Interviewer: The target is a bacterial GNAT family acetyltransferase, with the sequence: MGMMLEFKEVGVNEIEEIQELFYGVFTIEPWYDDWSNEKQLRLYLMDLIGQKNSLTYGLYDGNRLIGISMGHIKHWYSGVEYHIDEFLIRTDIQGNGFGTHFLSLIEDSIRKKGITRVTLQTDSELPAYEFYRKNDYYEIKEYVSFEKEL

The starting minibinder is: SPTDELTLIYYQEGTEDELDEIEEKAARLEDDAIDLFNNIDDDDGDVDVVVRIRFDDDGLAEIEIELTKN

The two are predicted to dock like this:
């Protein structure tokens, strides 16, 4: 049985399949995020794929979306950056190298666009931390996040 | 069923004037694709590779990498 992988830019027109993929990945182990409020989930995803300077990539197997990188471009003083807001591969194919391959394709594409740096945030206690370290991303330990509940 | 073929299709901006650059990218993608194919199918067979590069009238290049197991 064969696979046909396709890498391309996607956006708001693909919201339904993006939402389906996102929901399926993050509502189960290890995240267990409660996205039962469908309206809230759609608003969140549109914040990402519909934001100014959004740049979203999809990985397909035939007609099925199996990976998504929702990110945006920042014109920082030291160079143009691509910030990954959300990065995921469909749960049933994780651990097979698809994420590494997809990330490499994204890096090549944004390099051709003149982007010189990729940034992201992840939880150091979740599997994505080691994924990025294995792909030659390094942790910026000088940065911290602050929060205040209102 | 086991996966005995994998086709990867990549699109990027590019014209025939950039063929050397695109061929160099295709070679790197080929190495990555072989690794991916071997990870999703743990058969020990040799991998046959065909790489095709096409250019359209809109300045878009298509890189197609077709892998099969022997």
């Amino acid at each position: 049985m064969g696979m046909m992988l396709e890498f391309k830019e996607v956006g708001v027109n693909e919201i339904e399949e993006i939402q389906e993929l996102f929901y399926g990945v993050f509502t189960i182990e290890p995240w267990y995020d409660d996205w039962s409020n469908e309206k809230q989930l759609r608003l969140y995803l549109m914040d990402l794929i519909g934001q100014k300077n959004s740049l979203t990539y999809g990985l397909y197997d035939g007609n099925r979306l199996i990976g998504i990188s929702m990110g945006h471009i920042k014109h920082w003083y030291s160079g143009v950056e691509y910030h990954i807001d959300e990065f995921l591969i469909r749960t049933d194919i994780q651990g097979n190298g698809f994420g590494t391959h997809f990330l490499s394709l994204i890096e090549d594409s944004i390099r051709k666009k003149g982007i010189t740096r990729v940034t992201l945030q992840t939880d150091s206690e979740l599997p994505a931390y080691e994924f990025y370290r294995k792909n030659d991303y390094y942790e910026i330990k000088e940065y911290v996040s602050f929060e205040k509940e209102l | 069923s086991p996966t005995d073929e994998l086709t990867l299709i990549y699109y990027q901006e590019g014209t025939e004037d950039e063929l050397d650059e695109i061929e160099e990218k295709a070679a790197r993608l080929e190495d990555d694709a072989i690794d991916l194919f071997n990870n999703i199918d743990d058969d020990d067979g040799d991998v046959d590779v065909v790489v095709r590069i096409r250019f359209d009238d809109d300045g878009l290049a298509e890189i197609e990498i077709e892998l099969t197991k022997n």

All structures and binding outcomes here are computed rather than measured. What does Ile40→Arg do in the binder's first helix?

Designer: Predicted affinity falls. Ile40 rests against the target's Asn96 and Phe98, and with arginine no reliable pose emerges. A long, charged side chain probably suits that aromatic surface poorly.

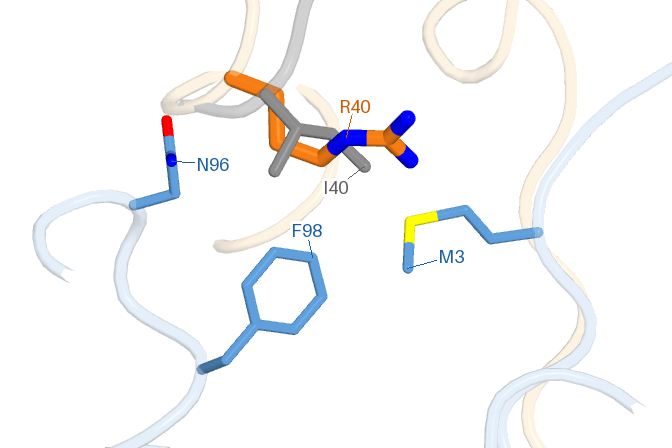
Ile40→Arg near target Met3, Asn96 and Phe98, with the old side chain gray, the new one orange and target residues blue. Dashes in these pictures mark polar contacts in a single prediction; some don't hold up in repeat predictions, and the text doesn't count them.

Interviewer: And Leu36→Tyr, a turn earlier?

Designer: The mutant ranks worse. Leu36 nestles against target Gly97, Phe98 and His101. Tyrosine leaves the placement uncertain, perhaps because its ring is too bulky.

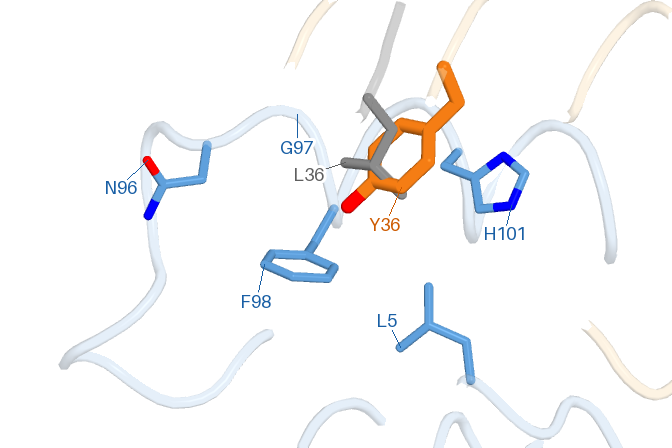
Leu36→Tyr near target Gly97, Phe98 and His101.

Interviewer: What about Ser1→Val at the tip, with Thr7→Leu and Tyr10→Met in the first strand?

Designer: The calculation disfavors them. Ser1 only grazes the target, but Thr7 pairs backbones with target Met3 and Leu5, while Tyr10 lies against target Phe7 and Leu105 and hydrogen-bonds to His101. The mutant has no dependable pose, and no single edit can be blamed.

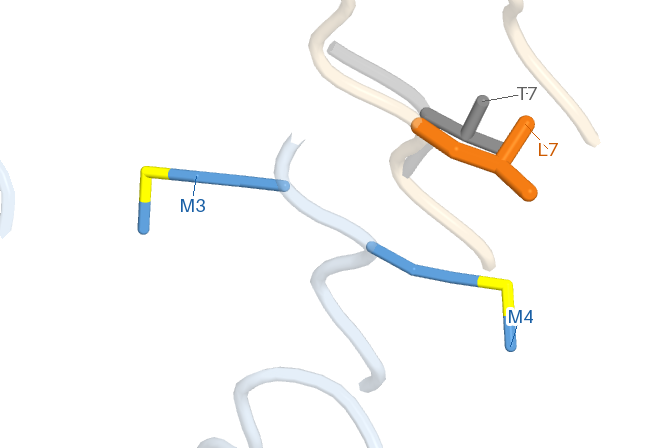
Thr7→Leu, overlaid on the parent's pose, near target Met3 and Met4.

Interviewer: Glu5→Ile, Leu8→Tyr and Glu13→Tyr, along that strand?

Designer: Together they are predicted to be damaging. Glu5 makes a backbone hydrogen bond to target Met3, Leu8 touches target Leu5 and His101, and Glu13 hardly reaches the target. Crowding at position 8 is possible, but the new pose is too uncertain to tell.

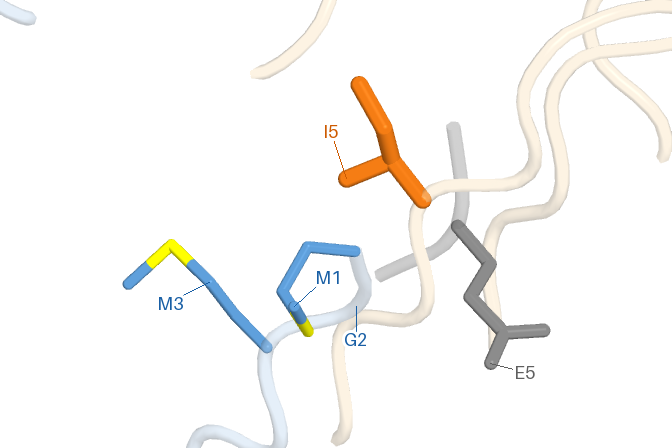
Glu5→Ile, overlaid on the parent's pose, near target Met1, Gly2 and Met3.

Interviewer: How does Leu36→Ile fare?

Designer: Predicted affinity rises, and this becomes the parent. Isoleucine covers the same target residues, Gly97, Phe98 and His101. Elsewhere, binder Lys25 gains a salt bridge to target Asp108 and binder Asp32 engages target His101, while the strand loses some packing. The helix may settle differently, though the local contacts don't explain the gain.

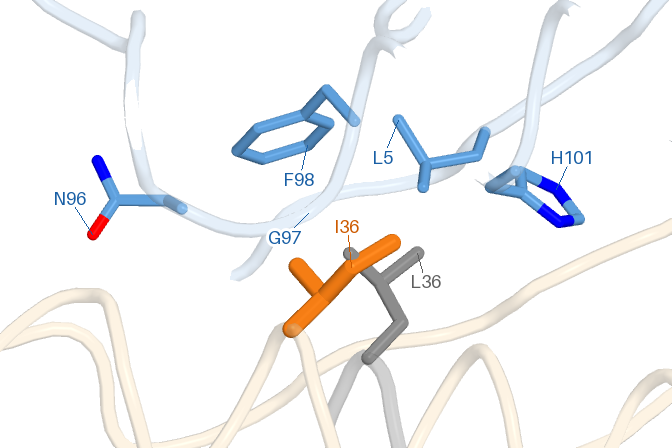
Leu36→Ile near target Gly97, Phe98 and His101.

Interviewer: Ile40→Asn?

Designer: It ranks far worse. Ile40 leans on target Phe98, and asparagine yields no trustworthy pose. As with arginine, polarity seems unwelcome there.

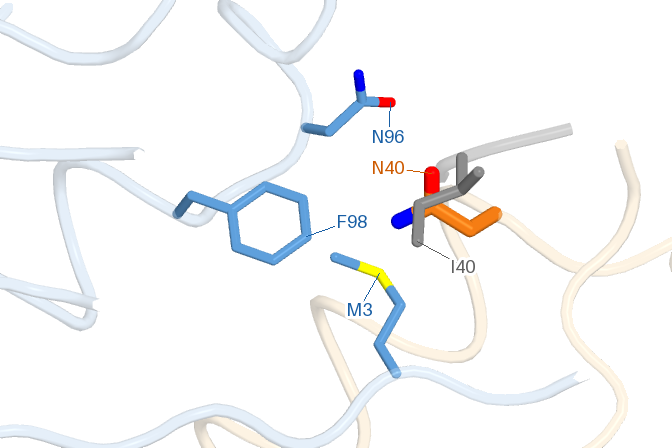
Ile40→Asn near target Met3, Asn96 and Phe98.

Interviewer: And Ile40→Asn with Ile9→Leu in the strand and Asn39→Leu in the helix?

Designer: Predicted affinity falls steeply. In the parent, Ile9 touches target Met4 and pairs with Leu5, and Asn39 hydrogen-bonds to target Asn96's backbone. The mutant can't be placed with confidence. Asn40 alone does similar harm, so this says little about the other edits.

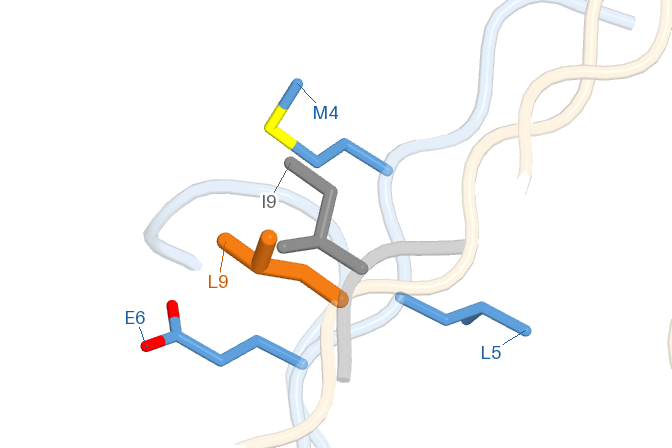
Ile9→Leu near target Met4, Leu5 and Glu6.

Interviewer: What about Leu6→Val in the strand, with Ile40→Leu?

Designer: The pair is strongly disfavored by the calculation. Leu6 sits against target Met3 and Leu5, Ile40 against target Phe98, and the pose now becomes unreliable. Both edits keep hydrophobic character, so length or shape probably matters at one position or both.

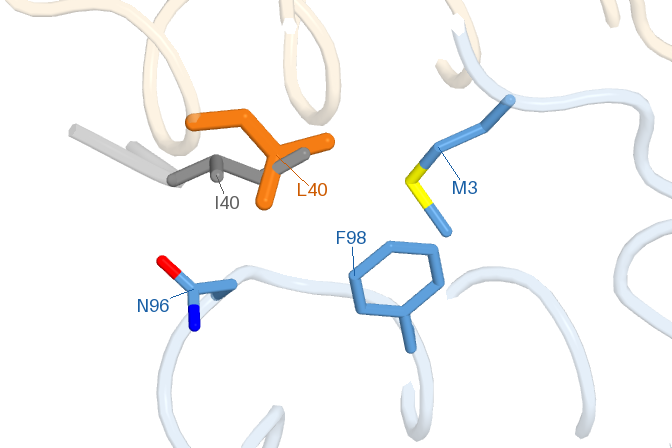
Ile40→Leu near target Met3, Asn96 and Phe98.

Interviewer: Glu5→Leu and Gln12→Ala in the strand, with Arg28→Lys in the helix?

Designer: This ranks worse. Position 5 keeps its backbone bond to target Met3 and adds one to Met1, while position 12 loses a faint touch on target Lys112. Position 28 trades a salt bridge with target Asp108 for a hydrogen bond to Ser104, which may be the costly change.

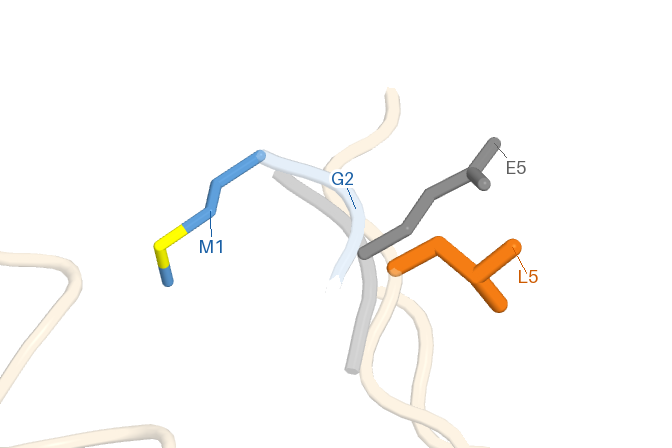
Glu5→Leu near target Met1 and Gly2.

Interviewer: Glu5→Asp, Leu6→Gln and Arg28→Met?

Designer: They are predicted to be very damaging, and no convincing pose remains. Aspartate tends to suit strands poorly, glutamine brings polarity against target Met3 and Leu5, and methionine cannot form a salt bridge with target Asp108. Any of these could contribute.

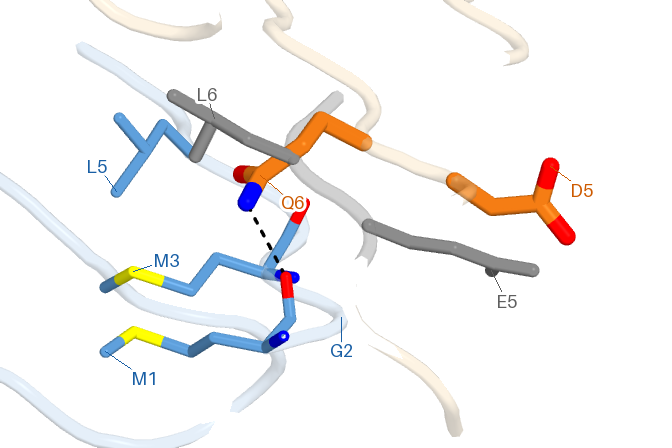
Leu6→Gln and Glu5→Asp near target Met1, Met3 and Leu5.

Interviewer: What happens with Tyr10→Phe in the strand and Lys25→Leu in the helix?

Designer: Predicted affinity rises sharply, giving a new parent. Tyr10 touches target Leu105, whereas phenylalanine also reaches Phe7 and Ser109. Leu25 gives up the salt bridge to target Asp108 and lies against Asp108 and Lys112. Binder Leu8 shifts from target His101 to Leu5 and Leu105. Shedding the hydroxyl and the charge plausibly allows snugger nonpolar packing, but the edits share the credit.

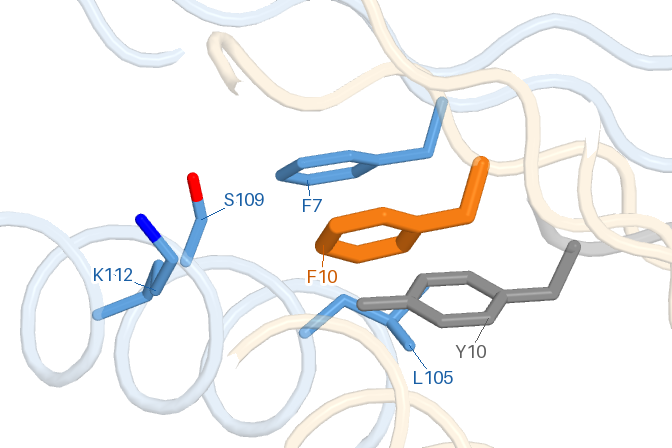
Tyr10→Phe near target Phe7, Leu105 and Ser109.

Interviewer: Tyr11→His in the strand, with Asp32→Ile and Asn39→Asp in the helix?

Designer: The calculation favors this mutant, and it is carried forward. His11 keeps tyrosine's contacts with target Glu6, Phe7 and Lys8. Asp32 hydrogen-bonds to target Ser104 but sits near the negative Asp108; isoleucine removes that repulsion and packs against Ser104 and Leu105. Asp39 retains a hydrogen bond to target His101 and loses the one to Asn96. Position 32 offers the likeliest explanation, though it isn't tested alone.

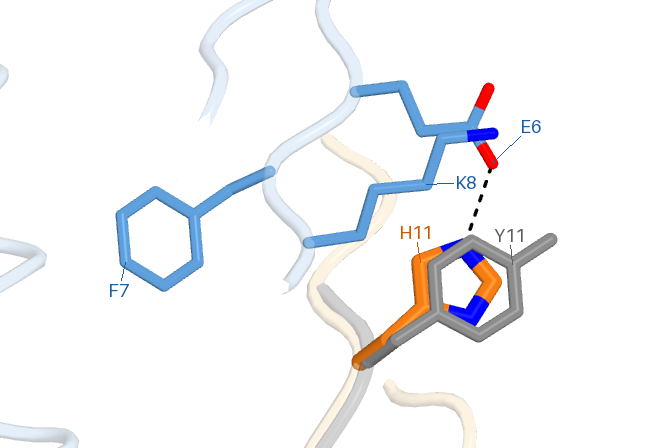
Tyr11→His near target Glu6, Phe7 and Lys8.

Interviewer: Thr7→Val, in the strand?

Designer: It is predicted to be tolerated, with no real gain, so the parent stays. Valine has threonine's branched shape and keeps both the backbone bonds to target Met3 and Leu5 and the packing on Met4. The hydroxyl seems dispensable.

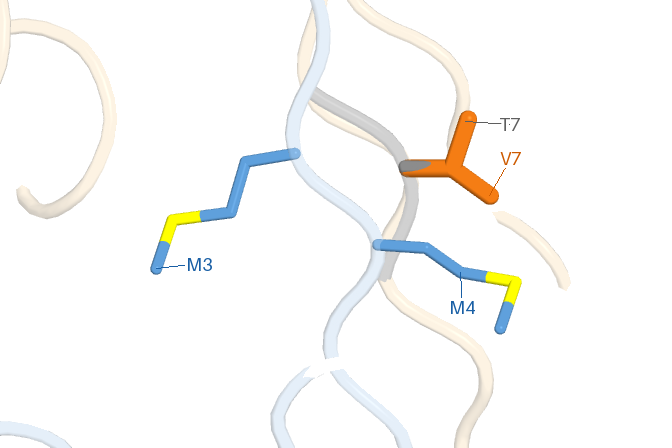
Thr7→Val near target Met3 and Met4.

Interviewer: And the reversal, Ile36→Leu?

Designer: It ranks about level, and isn't kept. Both side chains touch target Leu5 and His101, and leucine adds Phe98. Isoleucine's earlier advantage apparently depends on the surrounding sequence.

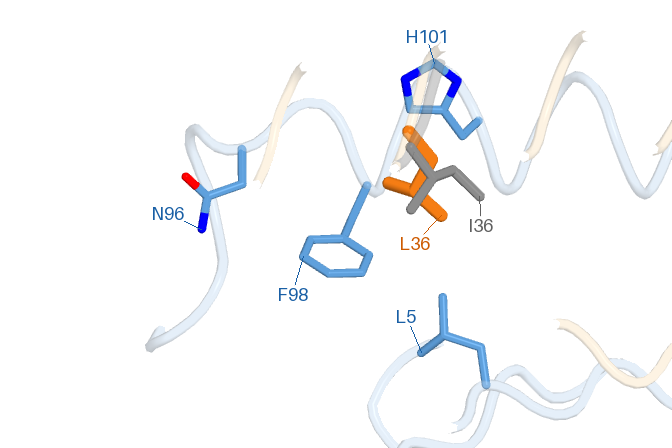
Ile36→Leu near target Leu5, Phe98 and His101.

Interviewer: Thr7→Val and Ile36→Leu together, plus Leu60→Ile in the third strand?

Designer: Predicted affinity holds steady, and so does the parent. Val7 and Leu36 make the same contacts as they do separately, and position 60 stays clear of the target with either residue.

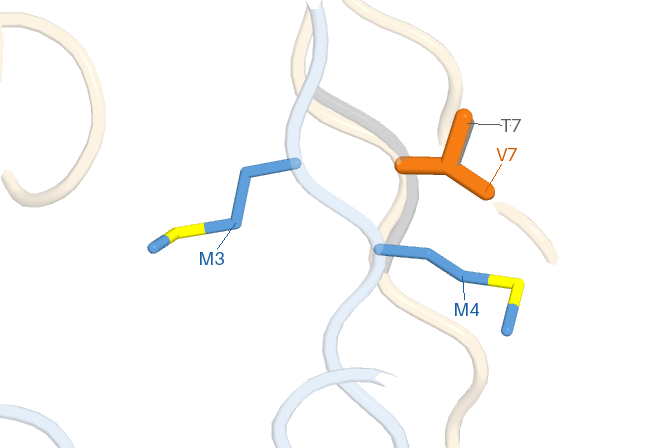
Thr7→Val near target Met3 and Met4.

Interviewer: What about Leu8→Phe, Phe10→Tyr and Leu25→Thr?

Designer: That mutant ranks much worse. Phe8 adds contact with target Phe7, but Tyr10 loses target Leu105 and Ser109. Thr25 swaps packing on target Asp108 for a hydrogen bond to Lys112, and binder Gln12 loses its hold on target Ser109. The added bulk may push the strand away from the target's helix.

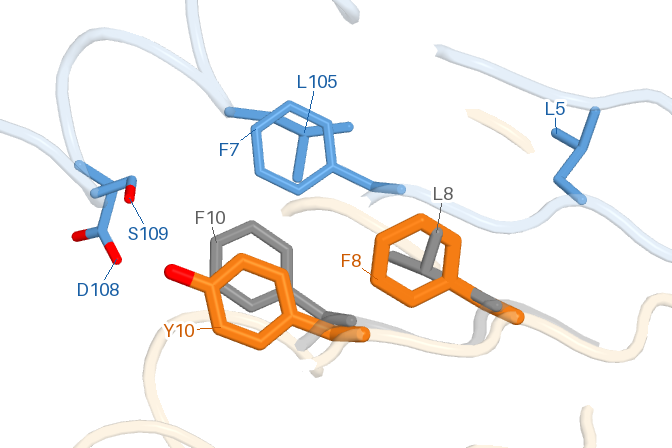
Phe10→Tyr and Leu8→Phe near target Leu5, Phe7, Leu105 and Ser109.

Interviewer: Phe10→Leu, with Glu18→Ile in a loop and Asp35→Glu in the helix?

Designer: Predicted affinity drops a long way. Leu10 keeps target Phe7 but no longer reaches Leu105 or Ser109. Ile18 forfeits the salt bridge to target Lys112, although binder Glu24 picks one up. Position 35 only brushes target His101 either way, so the first two edits are the likelier causes.

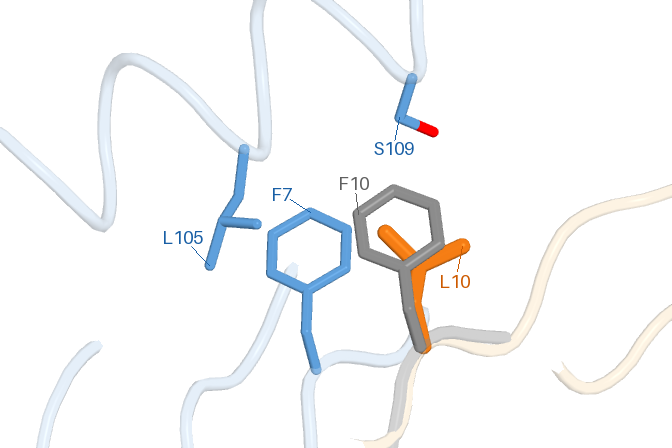
Phe10→Leu near target Phe7, Leu105 and Ser109.

Interviewer: Pro2→Lys near the tip, with Glu18→Val and Leu25→Val?

Designer: The calculation disfavors the combination. Position 2 still just skims target Met1. Val18 loses the salt bridge to target Lys112, and Val25 seems too short to reach target Asp108. Binder Gln12 also loosens from target Ser109.

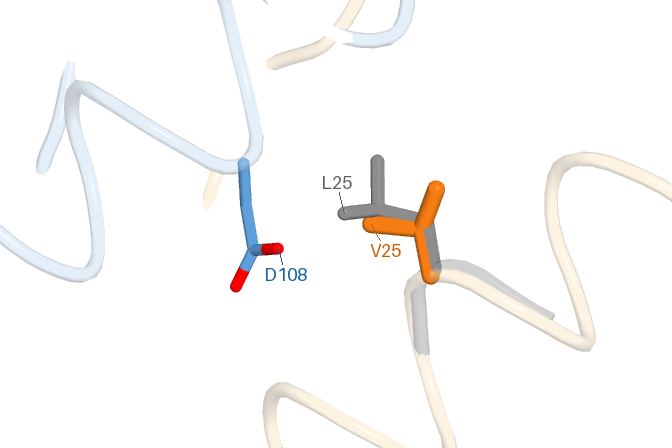
Leu25→Val near target Asp108.

Interviewer: Ile36→Leu with Asp41→Ser, in the loop after the helix?

Designer: The ranking is essentially unchanged, and the parent stands. Leu36 again adds target Phe98, while neither residue at 41 makes a lasting contact.

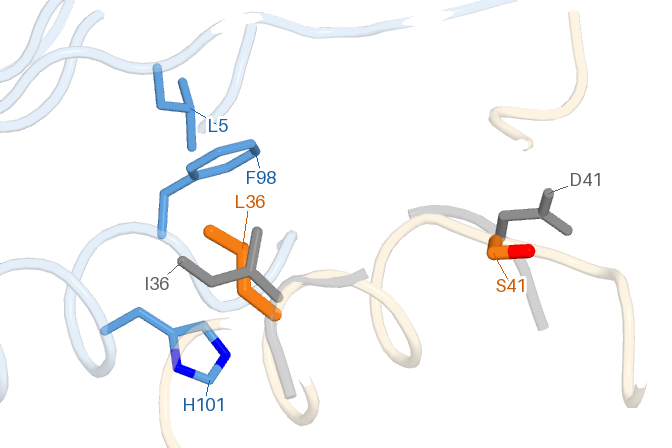
Ile36→Leu and Asp41→Ser, with target Leu5, Phe98 and His101.

Interviewer: Which design ranks best overall?

Designer: The one carrying Tyr10→Phe, Tyr11→His, Lys25→Leu, Asp32→Ile, Leu36→Ile and Asn39→Asp. Its modelled interface is confident, and it ranks far better than the start. Its sequence is: SPTDELTLIFHQEGTEDELDEIEELAARLEDIAIDIFNDIDDDDGDVDVVVRIRFDDDGLAEIEIELTKN

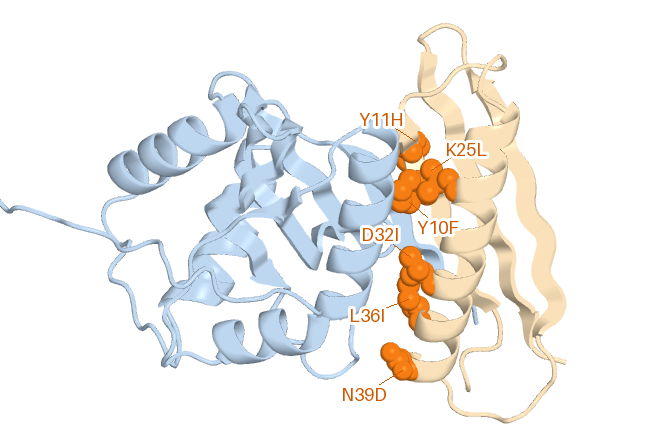
The whole final complex, with the target pale blue, the binder pale orange and side chains that differ from the start as orange spheres.

Interviewer: What does this target want from a binder?

Designer: The predictions favor a strand, within binder residues 4 to 11, that pairs backbones with the target's Met1 to Phe7. Leucines at binder positions 6 and 8 and phenylalanine at 10 cover the target's Met3, Leu5, Phe7 and Leu105, while position 7 takes threonine or valine.

Along the binder's helix, they favor aliphatic side chains: leucine at 25, isoleucine at 32 and 40, and isoleucine or leucine at 36. Polar partners complete the interface, with binder Arg28 facing target Asp108, binder Glu18 and Glu21 facing target Lys112, and binder Gln12 hydrogen-bonding to target Ser109.

The clearest things to avoid are polar residues at 40 and tyrosine at 36. Mutants that replace Phe10, shorten Leu25, enlarge Leu8, or alter Leu6, Glu18 or Arg28 also rank worse, but those lessons come from combined edits and are less certain.